The target is the transcriptional repressor PaaX-like central Cas2-like domain-containing protein from the Parcubacteria group.

Target sequence: MIVISYDIPVAFNKERNILRDMLRTLGLYMVHRSVWVGKVVLPERFVIDLNKLGVMDYVEILEVTKNGTLKTKN

Starting binder, a nanobody: QVQLQESGGGLVQPGGSLRLSCIASGRTFSLSGMGWFRQVPGKERTFVSGILLESGGTYYVNSVKGRFTISRDRAKNTVYLQMNSLKPEDTAVYYCAAHEKGKNYSYWGQGTQVTVSS

A model of the two together, with the target as the first chain:
């Protein structure tokens, strides 16, 4: 299970909305304000696109394993 | 309101190929993304591939990367899933799905069966 959370400044509202639609298209769903979950392994292309948006520093990506161990990727 | 209609499913041998098609009709200008999901009986529906309709960006689950290709024909409001090097574990009902800008996937086709068997 992947958990994605973000805290994107208001100055980047357009980029936040693009990110939200990227997450929707991947089949992730929002469980809390600015917190998204899903059983998808994030494609490398997603990380490339996130970096192109220029908001990567505001986004956290966490992998939750069956044993409850959190693993941070990038 | 958007209607989705899949086609292209069938029975193939391992290593074979199929192309799924999904035609969107209705208020298609509101759509932001489309994708393919698959479901095996008794299990939850899982993401296979998606496409962002404005940018053309594409995403794949790892188990199909390099074997499946999502594409679209804007003029026909159609999204395709080219499935190559098919394996028995790809056997499922494949659903086309779409979401509007700012909304979760809310439009679904009825599904098309893909069976990969010797």
């Amino acid at each position: 299970m992947i958990v994605i959370s973000y805290d994107i400044p208001v100055a980047f509202n357009k980029e936040r909305n693009i990110l939200r639609d990227m997450l929707r298209t991947l089949g992730l769903y929002m469980v809390h304000r600015s917190v998204w979950v899903g059983k998808v392994v994030l494609p490398e292309r997603f990380v490339i696109d996130l970096n192109k948006l220029g908001v990567m520093d505001y986004v956290e990506i966490l992998e939750v394993t069956k044993n409850g161990t959190l693993k941070t990727k990038n | 309101q958007v209607q989705l209609q899949e086609s292209g499913g069938g029975l193939v041998q391992p290593g074979g190929s199929l192309r799924l098609s999904c035609i969107a009709s209705g208020r298609t200008f509101s759509l932001s993304g489309m994708g393919w999901f698959r479901q095996v009986p008794g299990k939850e529906r899982t993401f296979v591939s998606g496409i962002l309709l404005e940018s053309g960006g594409t995403y794949y689950v790892n188990s199909v990367k390099g074997r499946f290709t999502i594409s679209r024909d804007r003029a026909k409001n159609t999204v395709y899933l080219q499935m190559n090097s098919l394996k028995p574990e790809d056997t499922a009902v494949y659903y086309c799905a779409a979401h509007e800008k700012g909304k979760n996937y809310s439009y679904w086709g009825q599904g098309t069966q893909v069976t990969v068997s010797s």

Every structure and every effect described here was computed, the effects from a structure prediction model's score for the interface, and none was measured.

## Round 1: serine in place of Asn104

The first substitution put serine in place of Asn104, in the binder's CDR3 (residues are numbered straight along each chain). It was predicted to be tolerated, with no real change in score, so the starting design remained the best design so far. Asn104 had only grazed the target's Arg24, and Ser104 did the same. Exchanging one small polar side chain for another probably mattered little where there was so little contact to lose.

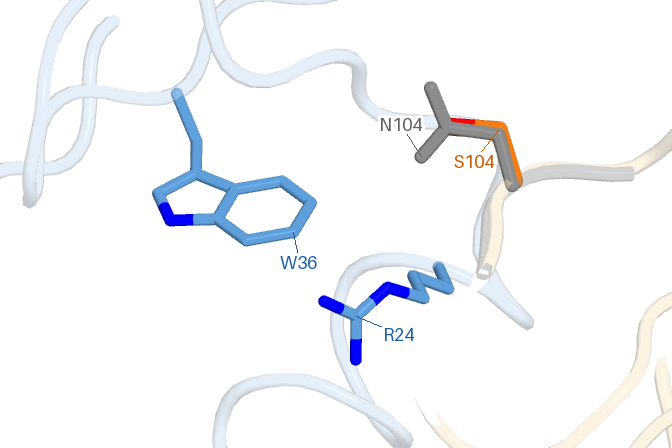
Serine in place of Asn104, with the old side chain in gray, the new one in orange and the target's Arg24 and Trp36 in blue. In every panel, a dashed line is a polar contact in that particular model; the description keeps to bonds found in a majority of the models.

## Round 2: arginine in place of His99

Arginine in place of His99, also in CDR3, scored level with the best design so far and was not carried forward. His99 had rested against the target's Arg24 and hydrogen-bonded to its Thr25. Arg99 kept both contacts and added a salt bridge with the target's Asp21. Elsewhere, the binder's Leu52 gained contact with Asp21 and its Tyr59 with Met22, while the backbone of Gly102 lost a hydrogen bond to Asp21. The new charge pair suits an acidic residue, but placing a positive side chain beside Arg24 may have offset it.

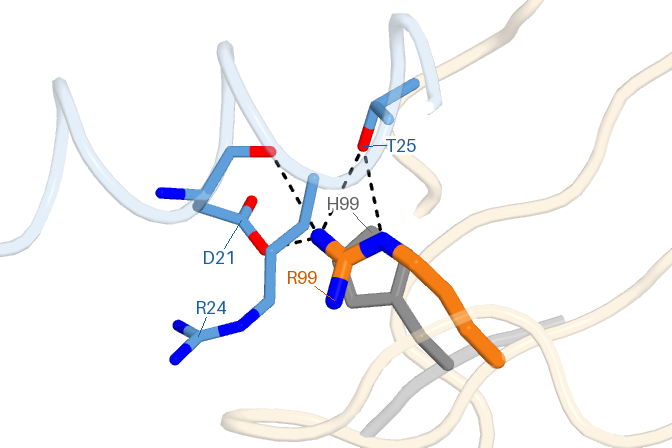
Arginine in place of His99, with the target's Asp21, Arg24 and Thr25.

## Round 3: tyrosine in place of Ser32, isoleucine in place of Gly50

This round paired tyrosine in place of Ser32, in CDR1, with isoleucine in place of Gly50, in CDR2. The pair came out far behind in the prediction, and neither substitution was kept. Ser32 had hydrogen-bonded to the target's Asp21, and Gly50 had lightly touched its Thr25. With both changed, the model found no placement it could trust, so there were no new contacts to read. Both new side chains are much bulkier than the old ones, and crowding is a plausible cause, but the round cannot say which one was responsible.

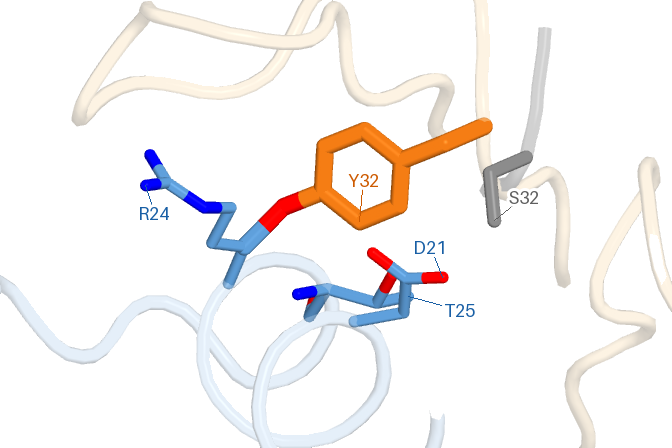
Tyrosine in place of Ser32, with the target's Asp21, Arg24 and Thr25.

## Round 4: arginine in place of Tyr59, glutamine in place of His99

Arginine replaced Tyr59, in CDR2, and glutamine replaced His99. Together they were predicted to be severely damaging, and the best design so far stood. Tyr59 had lain against the target's Leu26, Pro43, Arg45 and Phe46 and hydrogen-bonded to its Asp49; His99 had its contacts with Arg24 and Thr25. No reliable placement emerged for the variant. One likely problem is that arginine brings a positive charge close to the target's Arg45 and gives up an aromatic ring, though the change at 99 may have contributed.

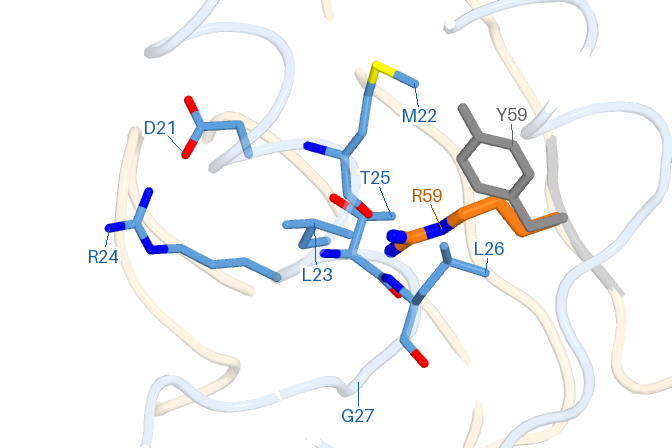
Arginine in place of Tyr59, laid onto the earlier design's pose, with the target's Asp21, Met22, Leu23, Arg24, Thr25, Leu26 and Gly27.

## Round 5: serine in place of His99, tyrosine in place of Lys103

Two CDR3 substitutions came next: serine in place of His99 and tyrosine in place of Lys103. The pair scored far below the best design so far and was dropped. His99 had contributed its contact with the target's Arg24 and its hydrogen bond to Thr25, whereas Lys103 had only brushed Arg24. The model again gave no dependable placement. Serine is probably too small to replace what histidine did, but the tyrosine was not tested separately.

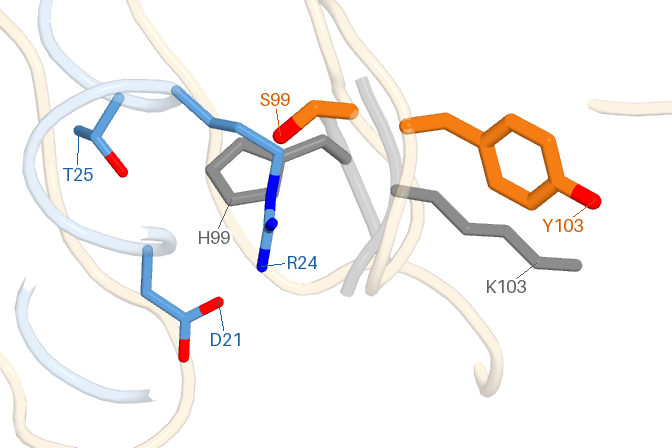
Serine in place of His99 and tyrosine in place of Lys103, with the target's Asp21, Arg24 and Thr25.

## Round 6: glutamate in place of Gly50

Glutamate in place of Gly50, tried alone, was predicted to be highly damaging, so glycine stayed. Gly50 made only a slight contact with the target's Thr25, yet with Glu50 the model lost any convincing placement. Glycine has no side chain, and the simplest inference is that this spot has little room for one. That would also fit the poor result of the pair containing isoleucine here.

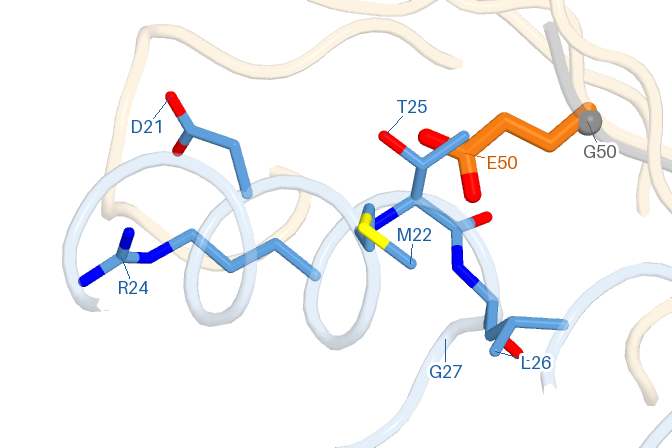
Glutamate in place of Gly50, laid onto the earlier design's pose, with the target's Asp21, Met22, Arg24, Thr25, Leu26 and Gly27.

## Round 7: leucine in place of Ser55, isoleucine in place of Gly57

Leucine replaced Ser55 and isoleucine replaced Gly57, both in CDR2. The pair came out ahead in the prediction, and both substitutions were carried forward. Neither original residue had a steady contact with the target. Leu55 now rested against the target's Ile18, while Ile57 just reached Asp49. Matching one greasy side chain with another makes Leu55 the easier gain to understand, but the two were never separated. The contacts of Leu52 and Tyr59 also shifted as they had with Arg99 in round 2, where the score did not move, so that shift is a weak explanation.

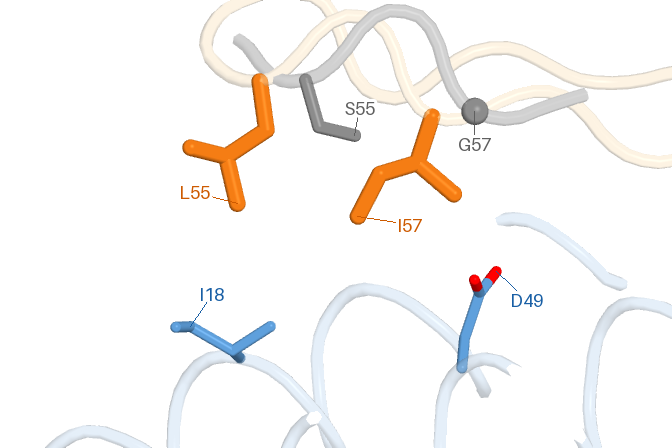
Leucine in place of Ser55 and isoleucine in place of Gly57, with the target's Ile18 and Asp49.

## Round 8: glutamine in place of Tyr59

Glutamine in place of Tyr59, on its own, scored far below the best design so far and was rejected. Tyr59 now touched the target's Met22, Leu26, Pro43, Arg45, Phe46 and Asp49, with a hydrogen bond to Asp49. The glutamine variant had no trustworthy placement. Glutamine is polar but has no aromatic ring, so it probably could not cover this largely hydrophobic surface.

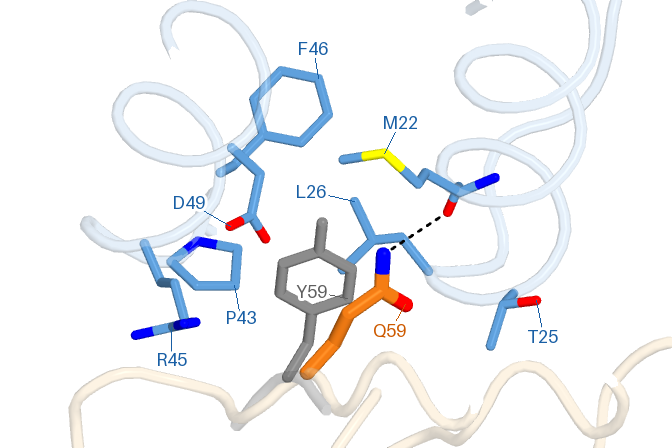
Glutamine in place of Tyr59, with the target's Met22, Thr25, Leu26, Pro43, Arg45, Phe46 and Asp49.

## Round 9: phenylalanine in place of Tyr59, asparagine in place of His99

Phenylalanine in place of Tyr59 was combined with asparagine in place of His99. This pair was predicted to be strongly damaging, and neither change was kept. Phe59 held on to the target's Met22, Leu26, Pro43, Arg45 and Phe46 but lost the hydrogen bond to Asp49. Asn99 merely skimmed Arg24 and lost the hydrogen bond to Thr25. The backbone of Gly102 did gain a hydrogen bond to Arg24. Two lost polar contacts may explain part of the drop, but their shares cannot be separated.

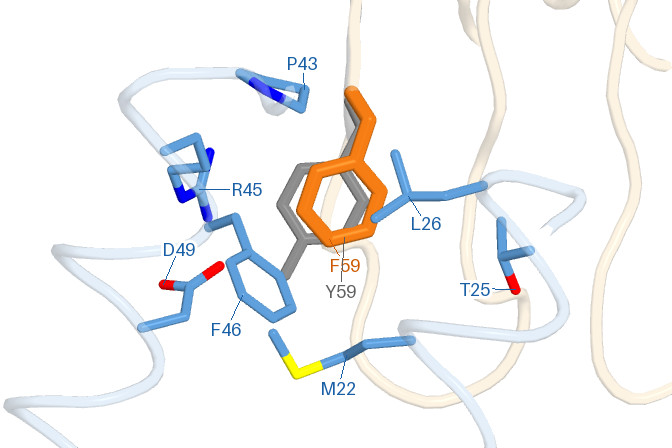
Phenylalanine in place of Tyr59, with the target's Met22, Thr25, Leu26, Pro43, Arg45, Phe46 and Asp49.

## Round 10: glutamate in place of Gly102

Glutamate in place of Gly102, in CDR3, scored above the best design so far and was carried forward. Gly102 had lightly touched the target's Asp21 and Arg24. Glu102 formed salt bridges with Arg20 and Arg24, and the binder's Ser32 gained a hydrogen bond to Asp21. An acidic side chain is a natural match for two arginines, so charge attraction is a reasonable, if unproven, reason for the gain.

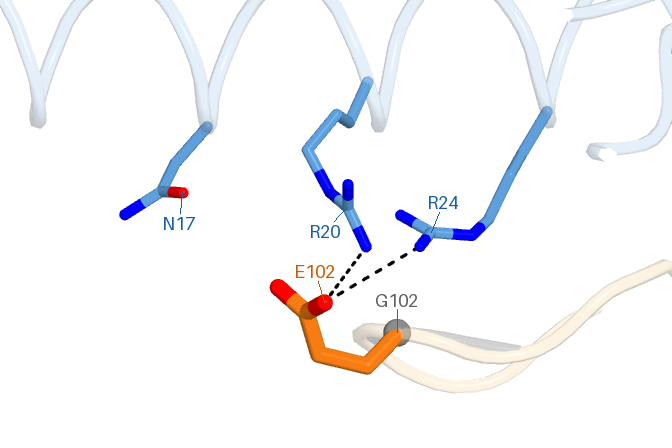
Glutamate in place of Gly102, with the target's Asn17, Arg20 and Arg24.

## Round 11: lysine in place of Glu102, alanine in place of Asn104

Lysine replaced the new Glu102, and alanine replaced Asn104. The pair was predicted to be tolerated, ranking about even with the best design so far, which kept its glutamate and asparagine. Lys102 lost both salt bridges and only brushed the target's Arg24; Ala104 lost the contact Asn104 had made with Tyr29. The contacts do not explain why so much could go at so little cost. The result also cautions against crediting the previous gain entirely to charge.

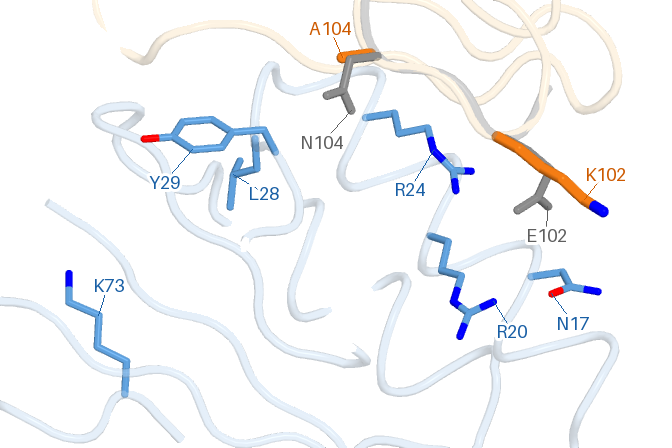
Lysine in place of Glu102 and alanine in place of Asn104, with the target's Asn17, Arg20, Arg24, Leu28, Tyr29 and Lys73.

## Round 12: valine in place of Leu55, aspartate in place of Tyr59

Valine in place of Leu55 and aspartate in place of Tyr59 came out far behind in the prediction, and both were discarded. The whole binder shifted on the target. Val55 lost Ile18 and only grazed Arg45 and Asp49, while Asp59 touched just Leu26 and Val40. The binder's Glu44 lost its salt bridge with the target's Lys39, and Ser32 its hydrogen bond to Asp21. New contacts from Phe47, Ile57 and Tyr60 did not rescue the score. A small, charged side chain is a poor substitute for a large aromatic one here, although the valine may also have done harm.

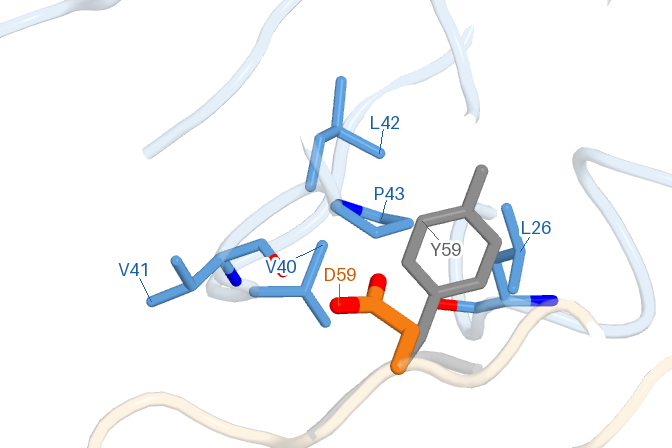
Aspartate in place of Tyr59, with the old binder laid onto the new pose and the target's Leu26, Val40, Val41, Leu42 and Pro43.

## Round 13: arginine in place of Ser32, phenylalanine in place of His99

Arginine replaced Ser32 and phenylalanine replaced His99. The pair was predicted to be advantageous, and both substitutions were carried forward. Where Ser32 had hydrogen-bonded to the target's Asp21, Arg32 formed a salt bridge with it. Phe99 lost histidine's hydrogen bond to Thr25 but lay against both Arg24 and Thr25. Opposite charges at 32 and a larger aromatic surface at 99 both make chemical sense; the round does not show which mattered more.

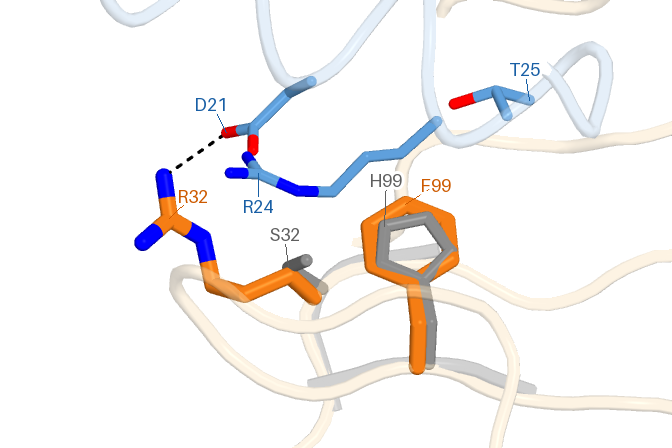
Arginine in place of Ser32 and phenylalanine in place of His99, with the target's Asp21, Arg24 and Thr25.

## Round 14: tryptophan in place of Tyr59, isoleucine in place of Tyr105

Tryptophan in place of Tyr59 was paired with isoleucine in place of Tyr105, in CDR3. The combination scored far below the best design so far and was not kept. Trp59 retained the target's Met22 and Thr25 and the hydrogen bond to Asp49, but lost Leu26, Pro43, Arg45 and Phe46. Ile105 lost the hydrogen bond Tyr105 had made to the backbone of Thr25 and touched its surroundings only faintly. Tryptophan's larger ring system may fit this site poorly, but either substitution could have caused the drop.

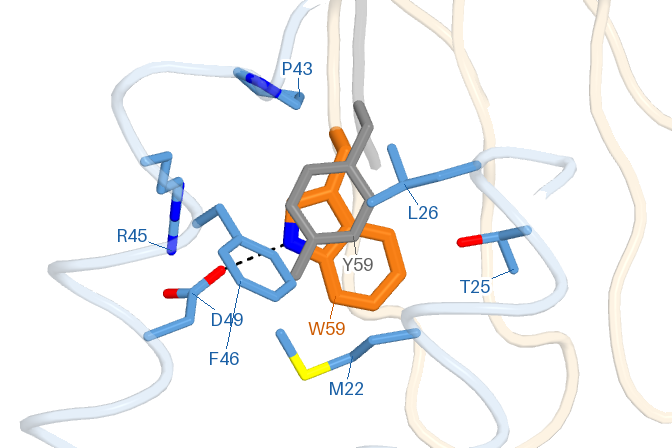
Tryptophan in place of Tyr59, with the target's Met22, Thr25, Leu26, Pro43, Arg45, Phe46 and Asp49.

## Round 15: isoleucine in place of Leu55, phenylalanine in place of Tyr59

Isoleucine in place of Leu55 and phenylalanine in place of Tyr59 were predicted to be plainly damaging, so both original residues stayed. Ile55 only grazed the target's Ile18, where Leu55 had rested firmly. Phe59 kept all of tyrosine's hydrophobic contacts but not the hydrogen bond to Asp49. Phenylalanine lacks tyrosine's hydroxyl, so the lost polar contact is one likely cost, alongside the weaker contact at 55.

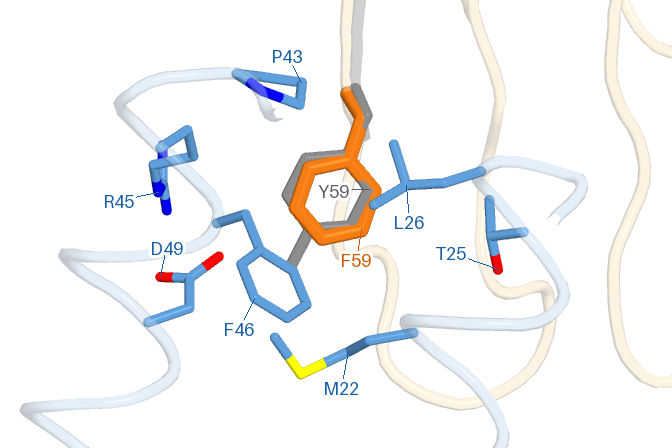
Phenylalanine in place of Tyr59, with the target's Met22, Thr25, Leu26, Pro43, Arg45, Phe46 and Asp49.

## Round 16: histidine in place of Tyr59

Histidine in place of Tyr59, made alone, came out far behind in the prediction, leaving the best design so far unchanged. His59 kept the hydrogen bond to the target's Asp49 and the contacts with Met22, Leu26, Pro43, Arg45 and Phe46, losing only Thr25. That single loss hardly accounts for so large a drop. Histidine's smaller, more polar ring may suit the site less well, but the contacts do not settle it.

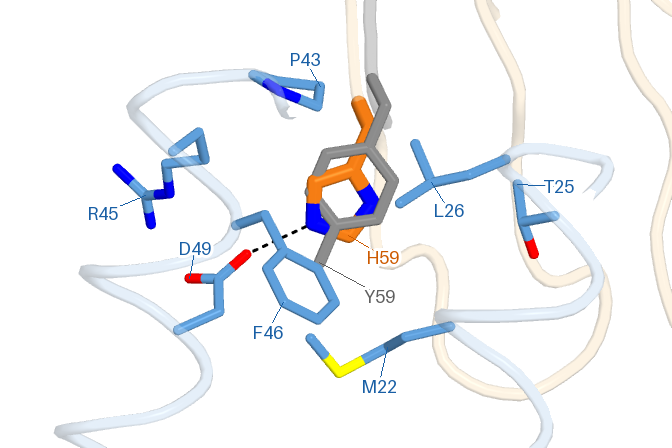
Histidine in place of Tyr59, with the target's Met22, Thr25, Leu26, Pro43, Arg45, Phe46 and Asp49.

## The design that came out best

The best design overall was the one from round 13, predicted to be far better than the start. It carries Arg32, Leu55, Ile57, Phe99 and Glu102.

Final binder: QVQLQESGGGLVQPGGSLRLSCIASGRTFSLRGMGWFRQVPGKERTFVSGILLELGITYYVNSVKGRFTISRDRAKNTVYLQMNSLKPEDTAVYYCAAFEKEKNYSYWGQGTQVTVSS

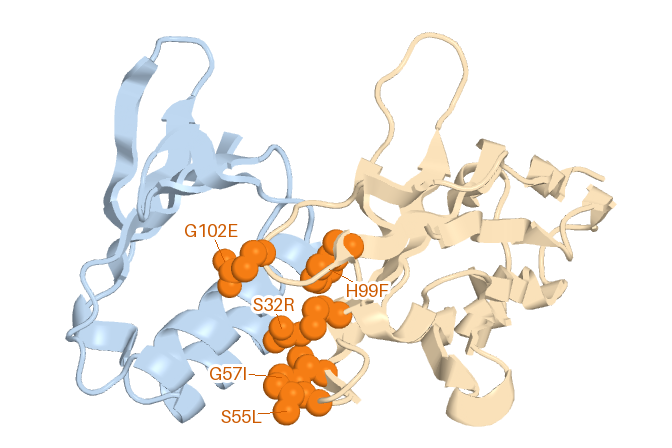
The whole final complex, with the target in pale blue, the binder in pale orange and the side chains that differ from the start as orange spheres.

## What this target wants from a binder

The predictions favor tyrosine at 59 above all. It spans the target's Met22, Thr25, Leu26, Pro43, Arg45 and Phe46 while hydrogen-bonding to Asp49. Glutamine and histidine each failed there alone; arginine, aspartate, tryptophan and phenylalanine failed only in pairs, so their separate costs are less certain.

Around that anchor, the predictions favor a hydrophobic side chain at 55, facing Ile18, with leucine looking better than valine or isoleucine, though always in pairs. At 32, arginine suits the acidic Asp21. At 99, phenylalanine did well alongside it and arginine was neutral, while serine, asparagine and glutamine appeared only in failing pairs. Glutamate at 102 helped near Arg20 and Arg24, yet lysine was tolerated in a pair, so charge there seems useful rather than essential.

Position 50 is best left as glycine, and bulk there avoided. Position 104 is forgiving. Tyr105 is worth keeping for its contacts with Thr25 and Gly27, though it was changed only once, in a pair. Phe37, Glu44, Phe47 and Leu52 also touch the target in the model, but were never varied, so their importance remains an inference from contacts alone.